Engineer: This site mixes greasy side chains with charged ones and exposed backbone, so a binder must cover the first without stranding the polar groups. The target is a Streptomyces TetR family transcriptional regulator C-terminal domain-containing protein, and the binder is a nanobody, numbered sequentially.

Target: MSVEDLVKATGVKPGSLYSAVNTAIENAAEDDEAAAVVRGHLARLERCMTHALENAARRGRVRASLDCSGSAKLLVATCQGLMVVGKADPDEKLLRAIVDNAFLALV

Starting nanobody: QVQLVESGGGVVQAGGSLRLSCAASGSDISDDIMAWYRQAPGNVRRLVAAIGGIGGFANYEDSVRGRFTISRDNAENTVSLQMNSLKPEDTAIYYCNVISWLHIFSPSEESWGQGTQVTVSS

Computed backbone of the complex, before any changes:
Amino acid sequence: MSVEDLVKATGVKPGSLYSAVNTAIENAAEDDEAAAVVRGHLARLERCMTHALENAARRGRVRASLDCSGSAKLLVATCQGLMVVGKADPDEKLLRAIVDNAFLALV
Amino acid sequence: QVQLVESGGGVVQAGGSLRLSCAASGSDISDDIMAWYRQAPGNVRRLVAAIGGIGGFANYEDSVRGRFTISRDNAENTVSLQMNSLKPEDTAIYYCNVISWLHIFSPSEESWGQGTQVTVSS
């Protein structure tokens, strides 16, 4: 599973996702405008992911009782974490383990 | 390219048990997330249970939780579904497959085996 796969699934470019995480880390407590921009990006990602999960549920690919909105929040947070972890330790086995466990929670 | 063959289906009375098997060839499935799906007439193919490669923990659709158990035997390159307390609504063709990230989010066509029929009579 790659960043490109997530981009294809969500329509969000990797640069935008990475920039949002960096902005949040570097400016969070000290700049209300930077925080608002980051919240906007995360909310947009969540909405896209919610729709993708709703489509997957209609197709029978995820658990029928899945809380799609809640799960989208988890997946957006996981995507941010993958960028941080991947930058620190570009180990494919580690990154795959993170993705697989996040996915297994949806089924 | 992995090839998956389902077996173990049959006709059983309500309350009975069956064990399905999914034999993989052409690739080692030890690290893959594997799942069982089922399709009743007129319905989409729906997830029943899934099992992770590393650590091997499993999740289940609510309607089968407590009655079905998914397991894997990596030495035999197989995944099984033990089905207990069967009900008429469990009647379907059962399929196994490898789950991937694209499987969930992309509407791409995927390869499926022939499946194995399970029929639960009253």

Analyst: Every structure here is computed, as is every verdict on whether binding rises, falls or holds; none is measured.

Engineer: Do the binder mutations Asp32→Glu and Phe57→Lys weaken the interaction?

Analyst: No, it is predicted to tighten, and both carry forward. Yet CDR1 position 32 loses its salt bridge to target Arg96, and Lys57 in CDR2 only grazes target Leu104, where Phe57 lay against it and Asn101. Binder Ile99 newly meets target Val107, but the contacts hardly explain the gain.

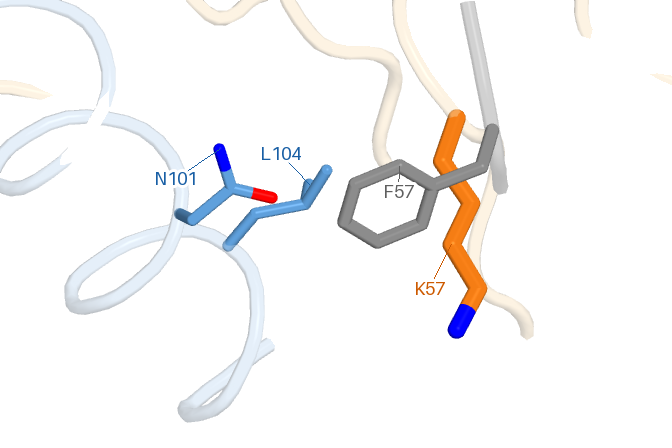
Phe57→Lys near target Asn101 and Leu104, with the old side chain gray, the new orange and the target blue. Here and below, any dashes link polar atoms that lie close in one sampled model; the description keeps to bonds found in a majority of the models.

Engineer: What do Asn59→Gln and Pro107→Trp do to binding?

Analyst: They impair predicted binding. Asn59 in CDR2 hydrogen-bonds to the backbone of target Leu104; the longer Gln only rests against Leu104 and Val107. In CDR3, Pro107 brushes target Arg59, while Trp finds no lasting partner. Either mutation could be responsible.

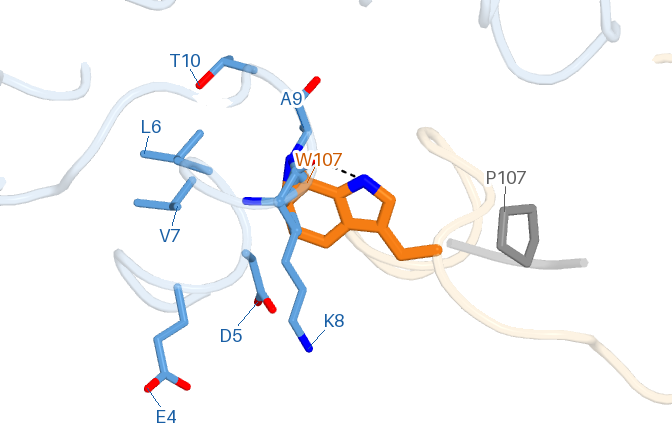
Pro107→Trp with target residues Glu4 to Thr10, the old binder overlaid on the new pose.

Engineer: Is Asn59→Thr with Trp101→Tyr stronger or weaker than the best design so far?

Analyst: Neither, it is modelled about on par and isn't kept. Thr59 trades the hydrogen bond for contact with target Val107, so that bond seems dispensable here. Tyr101 in CDR3 sits against target Phe103 as Trp did, preserving an aromatic pairing.

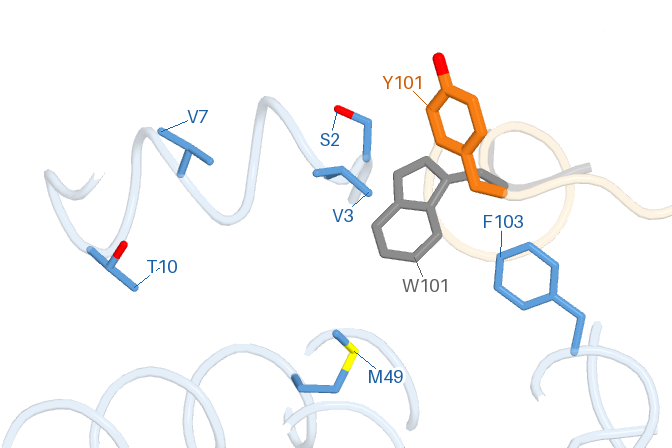
Trp101→Tyr near target Val7, Thr10, Met49 and Phe103.

Engineer: Do Phe105→Gly and Pro107→Leu enhance binding?

Analyst: No, they reduce predicted binding. Phe105 in CDR3 nestles against Met49, Ala52 and Leu53 on a target helix, and Gly has no side chain to cover that nonpolar patch. Leu107 makes no stable contact. Losing the ring is the likelier cause, though it isn't isolated.

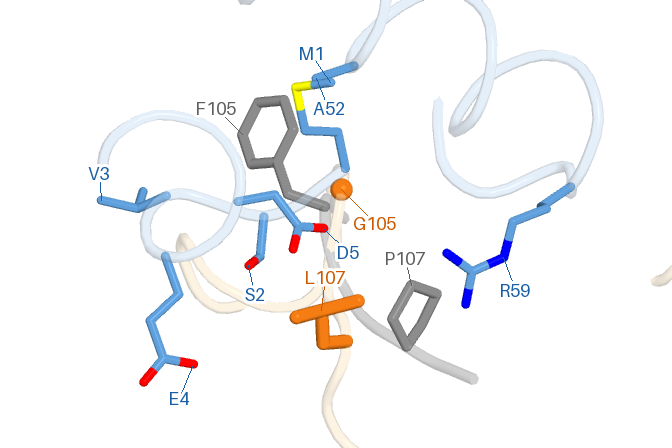
Phe105→Gly and Pro107→Leu near target Met1, Asp5, Ala52 and Arg59.

Engineer: Do Leu102→Phe and Phe105→Tyr weaken the interaction?

Analyst: Yes, the predicted loss is large. CDR3 position 102 has no regular partner before or after. Tyr105 keeps target Ala52 but loses Met49 and Leu53, perhaps because its hydroxyl suits those greasy surroundings poorly.

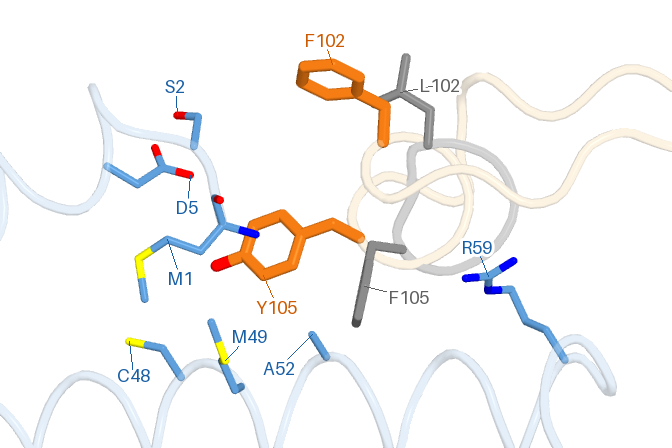
Phe105→Tyr and Leu102→Phe near target Met1, Met49, Ala52 and Arg59.

Engineer: What happens when Phe105→Tyr comes with Ile104→Pro instead?

Analyst: Modelled binding is impaired. The pose shifts, the backbone hydrogen bond from binder position 104 to target Arg59 disappears, and neither new residue holds onto the target. Proline lacks a backbone NH and restricts loop shape, which may add to the trouble.

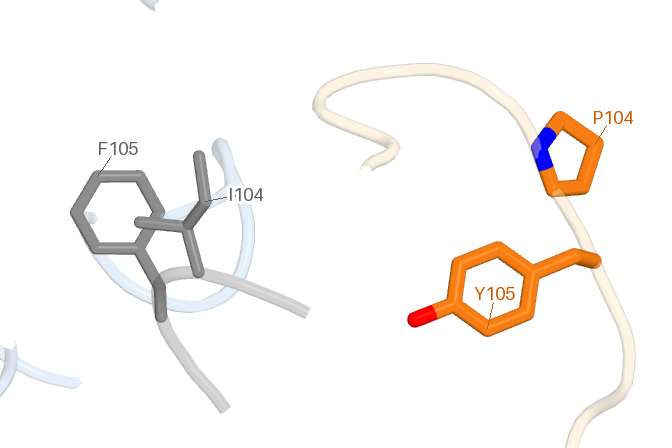
Phe105→Tyr and Ile104→Pro, the old binder overlaid on the new pose, with no target residue near enough to draw.

Engineer: Is the Ile54→Glu, Ile99→Tyr mutant stronger or weaker?

Analyst: Stronger in the prediction, making it the best design so far. In CDR3, Ile99 contacts only target Val107; Tyr keeps that, adds Phe103 and hydrogen-bonds to the backbone of target Arg61. A ring with a polar tip suits this mixed surface. CDR2 position 54 stays unengaged, so Tyr probably contributes more.

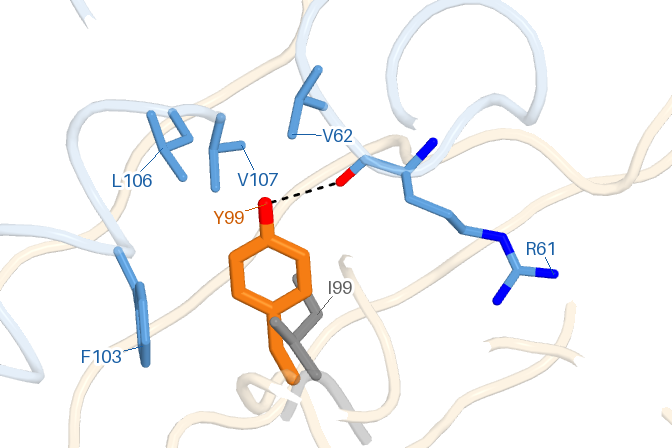
Ile99→Tyr among target Arg61, Val62, Phe103, Leu106 and Val107.

Engineer: Do Ala50→Ser and Pro107→Gln enhance binding?

Analyst: No, computed binding falls sharply. Ser50 in CDR2 still meets target Val107, but brings a hydroxyl to a nonpolar neighbor. Gln107 only skims target Arg59, where Pro fitted snugly, and binder Asn59 loses its hydrogen bond. New contacts elsewhere apparently don't compensate.

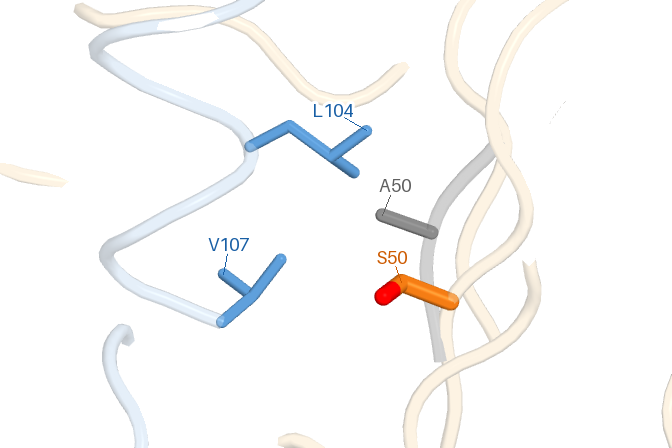
Ala50→Ser beside target Leu104 and Val107.

Engineer: Do Asp31→Tyr and Tyr99→Leu weaken the interaction?

Analyst: Yes, it is predicted to weaken. Tyr31 in CDR1 gains a backbone hydrogen bond to target Arg96, which Asp only brushes in this comparison. Leu99 still covers target Phe103 and Val107 but has no hydroxyl for the Arg61 backbone, a plausible cost.

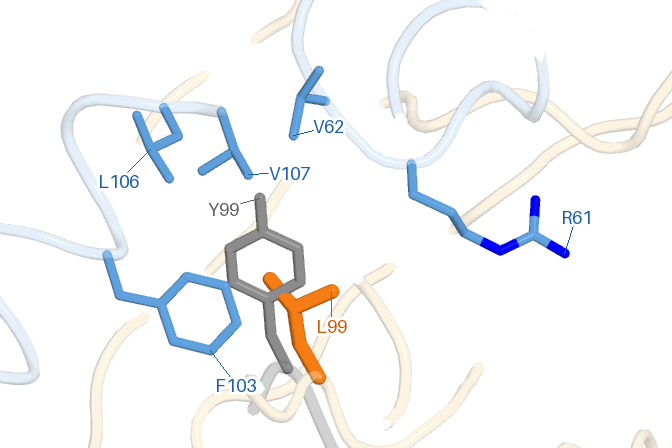
Tyr99→Leu among target Arg61, Val62, Phe103, Leu106 and Val107.

Engineer: What do Ile33→Leu and Lys57→Ser do?

Analyst: They enhance predicted binding, and both carry forward. Leu33 in CDR1 meets target Asp100, Phe103 and Leu104 just as Ile did, while position 57 stays marginal. Binder Trp101 gains target Ala9. Leucine's branching may fit better, but the contacts don't settle it.

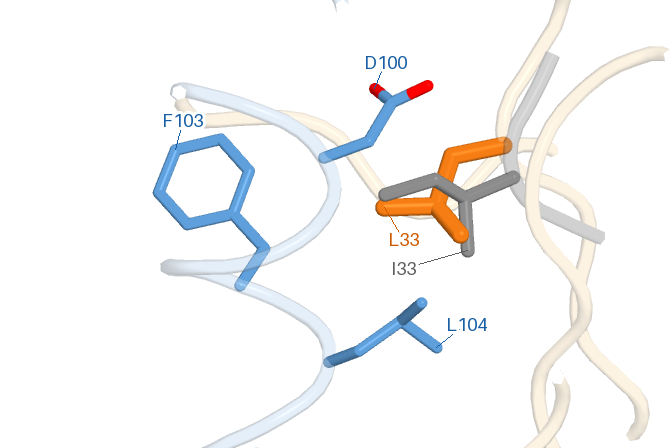
Ile33→Leu against target Asp100, Phe103 and Leu104.

Engineer: Is Asp31→Ser with Gly55→Thr stronger or weaker?

Analyst: Neither, the prediction is about level, so they aren't kept. Ser31 retains the backbone bond to target Arg96. Unlike Gly, Thr55 in CDR2 reaches target Ala97 and hydrogen-bonds to Asp100, while binder Trp101 loses Ala9. The new polar bonds may merely replace bonds to water.

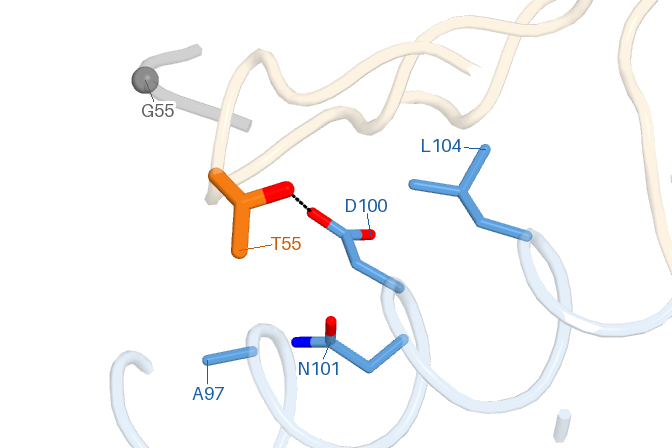
Gly55→Thr near target Ala97, Asp100, Asn101 and Leu104, the old binder overlaid on the new pose.

Engineer: Do Ser57→Lys and Ser108→Glu enhance binding?

Analyst: No, modelled binding is essentially unaltered, and the serines stay. Position 57 only grazes target Leu104 either way, and CDR3 position 108 has no settled contact. That hints, without proof, that Leu33 supplied the earlier gain.

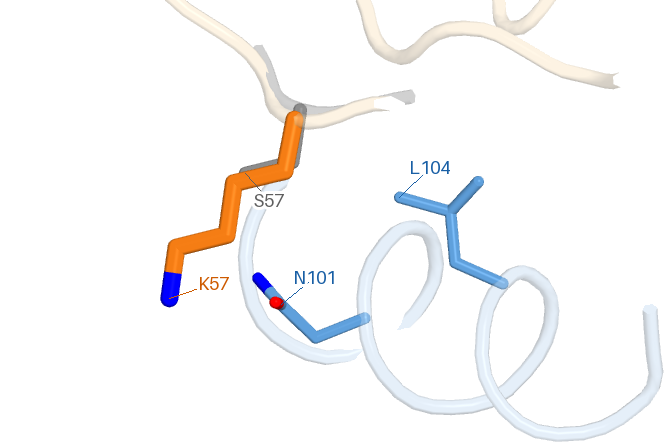
Ser57→Lys near target Asn101 and Leu104.

Engineer: Do Asp31→Tyr and Glu110→Asp weaken the interaction?

Analyst: No, the prediction hardly moves, and neither is adopted. Tyr31 keeps the backbone bond to target Arg96 and also leans on it. Asp110 in CDR3 preserves the salt bridge to target Arg61. With Tyr31 tolerated here, Leu99 looks more responsible for the earlier loss.

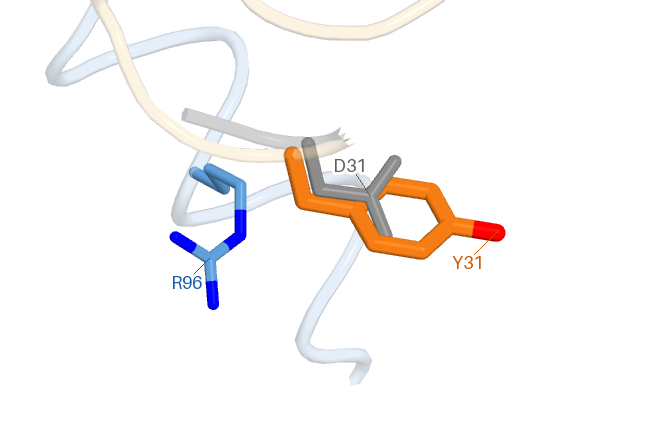
Asp31→Tyr beside target Arg96.

Engineer: What do Glu32→Trp and Asn59→Phe do to binding?

Analyst: They severely impair it in the prediction. Position 32 scarcely reaches target Arg96 either way. Phe59 lies against target Leu104 and Val107 without Asn's hydrogen bond, and binder Leu33 loses target Phe103. Since Thr was tolerated without that bond, bulk may be the problem.

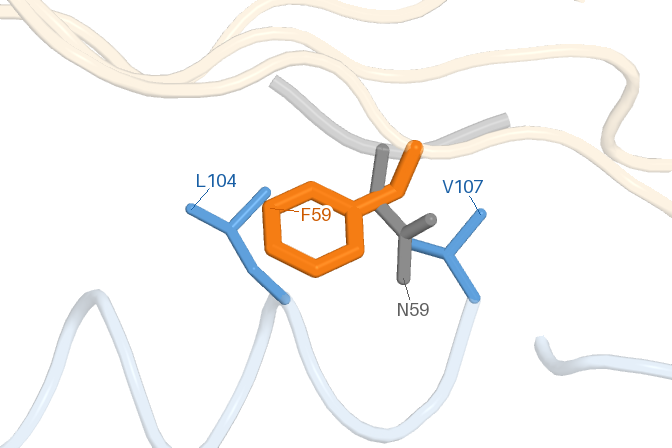
Asn59→Phe beside target Leu104 and Val107.

Engineer: Is the Leu33→Val, Phe105→Leu mutant stronger or weaker?

Analyst: Weaker, as computed. Val33 keeps target Asp100 but loses Phe103 and Leu104. Leu105 keeps target Met49 and Ala52 but loses Leu53. Both remain hydrophobic, so reach seems to matter as well as greasiness.

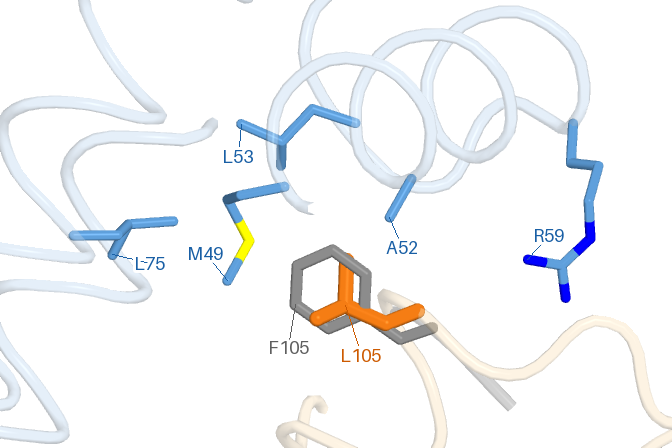
Phe105→Leu near target Met49, Ala52, Leu53, Arg59 and Leu75.

Engineer: Do Tyr99→Leu and Trp101→Leu enhance binding?

Analyst: No, they greatly reduce predicted binding. Leu99 loses the hydrogen bond and target Phe103, only brushing Arg61 and Val107. Trp101 spans target Met1, Leu6, Ala9, Met49 and Phe103, whereas Leu retains just Phe103. The smaller side chains probably leave this surface underfilled.

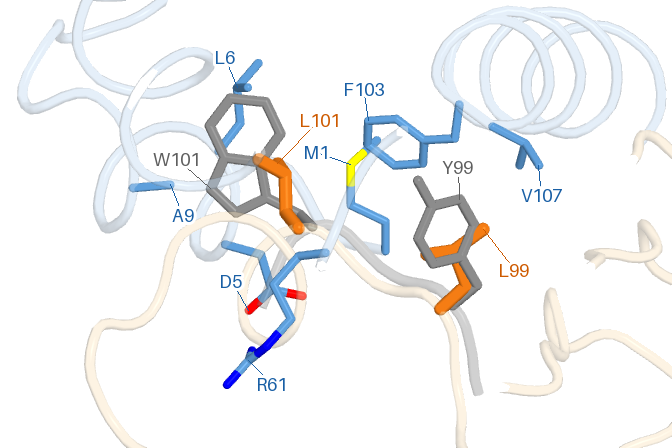
Trp101→Leu and Tyr99→Leu near target Met1, Leu6, Ala9, Arg61, Phe103 and Val107.

Engineer: Do Ser57→Trp and Tyr99→Gln weaken the interaction?

Analyst: Yes, substantially in the model. Trp57 stays as peripheral as Ser, skimming target Asn101 and Leu104. Gln99 keeps target Phe103 but loses Val107 and the Arg61 backbone bond, suggesting that polarity alone cannot replace tyrosine's shape.

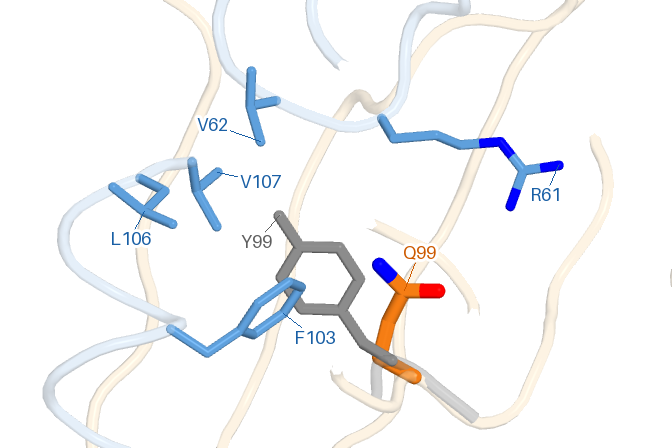
Tyr99→Gln among target Arg61, Val62, Phe103, Leu106 and Val107.

Engineer: Which design is best overall?

Analyst: The one carrying Asp32→Glu, Ile33→Leu, Ile54→Glu, Phe57→Ser and Ile99→Tyr. It is predicted to bind far better than the start, with moderate confidence in the modelled interface.

Final nanobody: QVQLVESGGGVVQAGGSLRLSCAASGSDISDELMAWYRQAPGNVRRLVAAIGGEGGSANYEDSVRGRFTISRDNAENTVSLQMNSLKPEDTAIYYCNVYSWLHIFSPSEESWGQGTQVTVSS

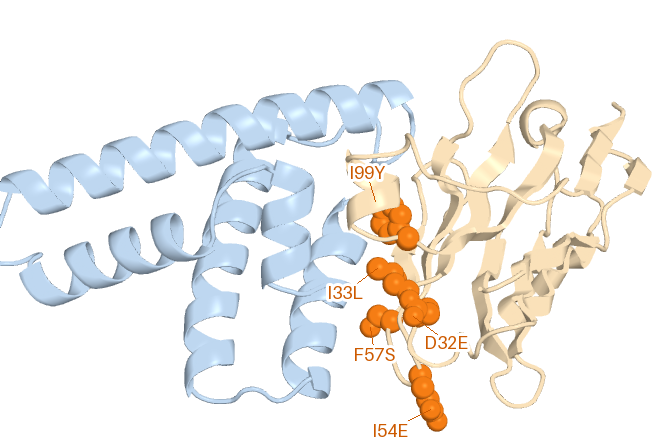
The final complex, target pale blue and binder pale orange, with side chains that differ from the start as orange spheres.

Engineer: So what does this target want from a binder?

Analyst: The predictions favor an aromatic CDR3: Tyr99 linking target Phe103 and Val107 to the Arg61 backbone, Trp or perhaps Tyr at 101 against target Phe103, and Phe105 on target Met49, Ala52 and Leu53. They also favor Leu33 against target Phe103 and Leu104, and a compact polar residue at binder position 59. Framework Leu47 pairs backbones with target Gly60, and either acid at 110 can meet target Arg61. Binder position 31 appears permissive, as does 57 for Ser or Lys.

Because mutations come in pairs, individual blame is inferred. Still, the predictions argue against shrinking 33, 99, 101 or 105, adding a hydroxyl at 50 or 105, enlarging 59, putting proline at 104, or replacing the binder's Pro107.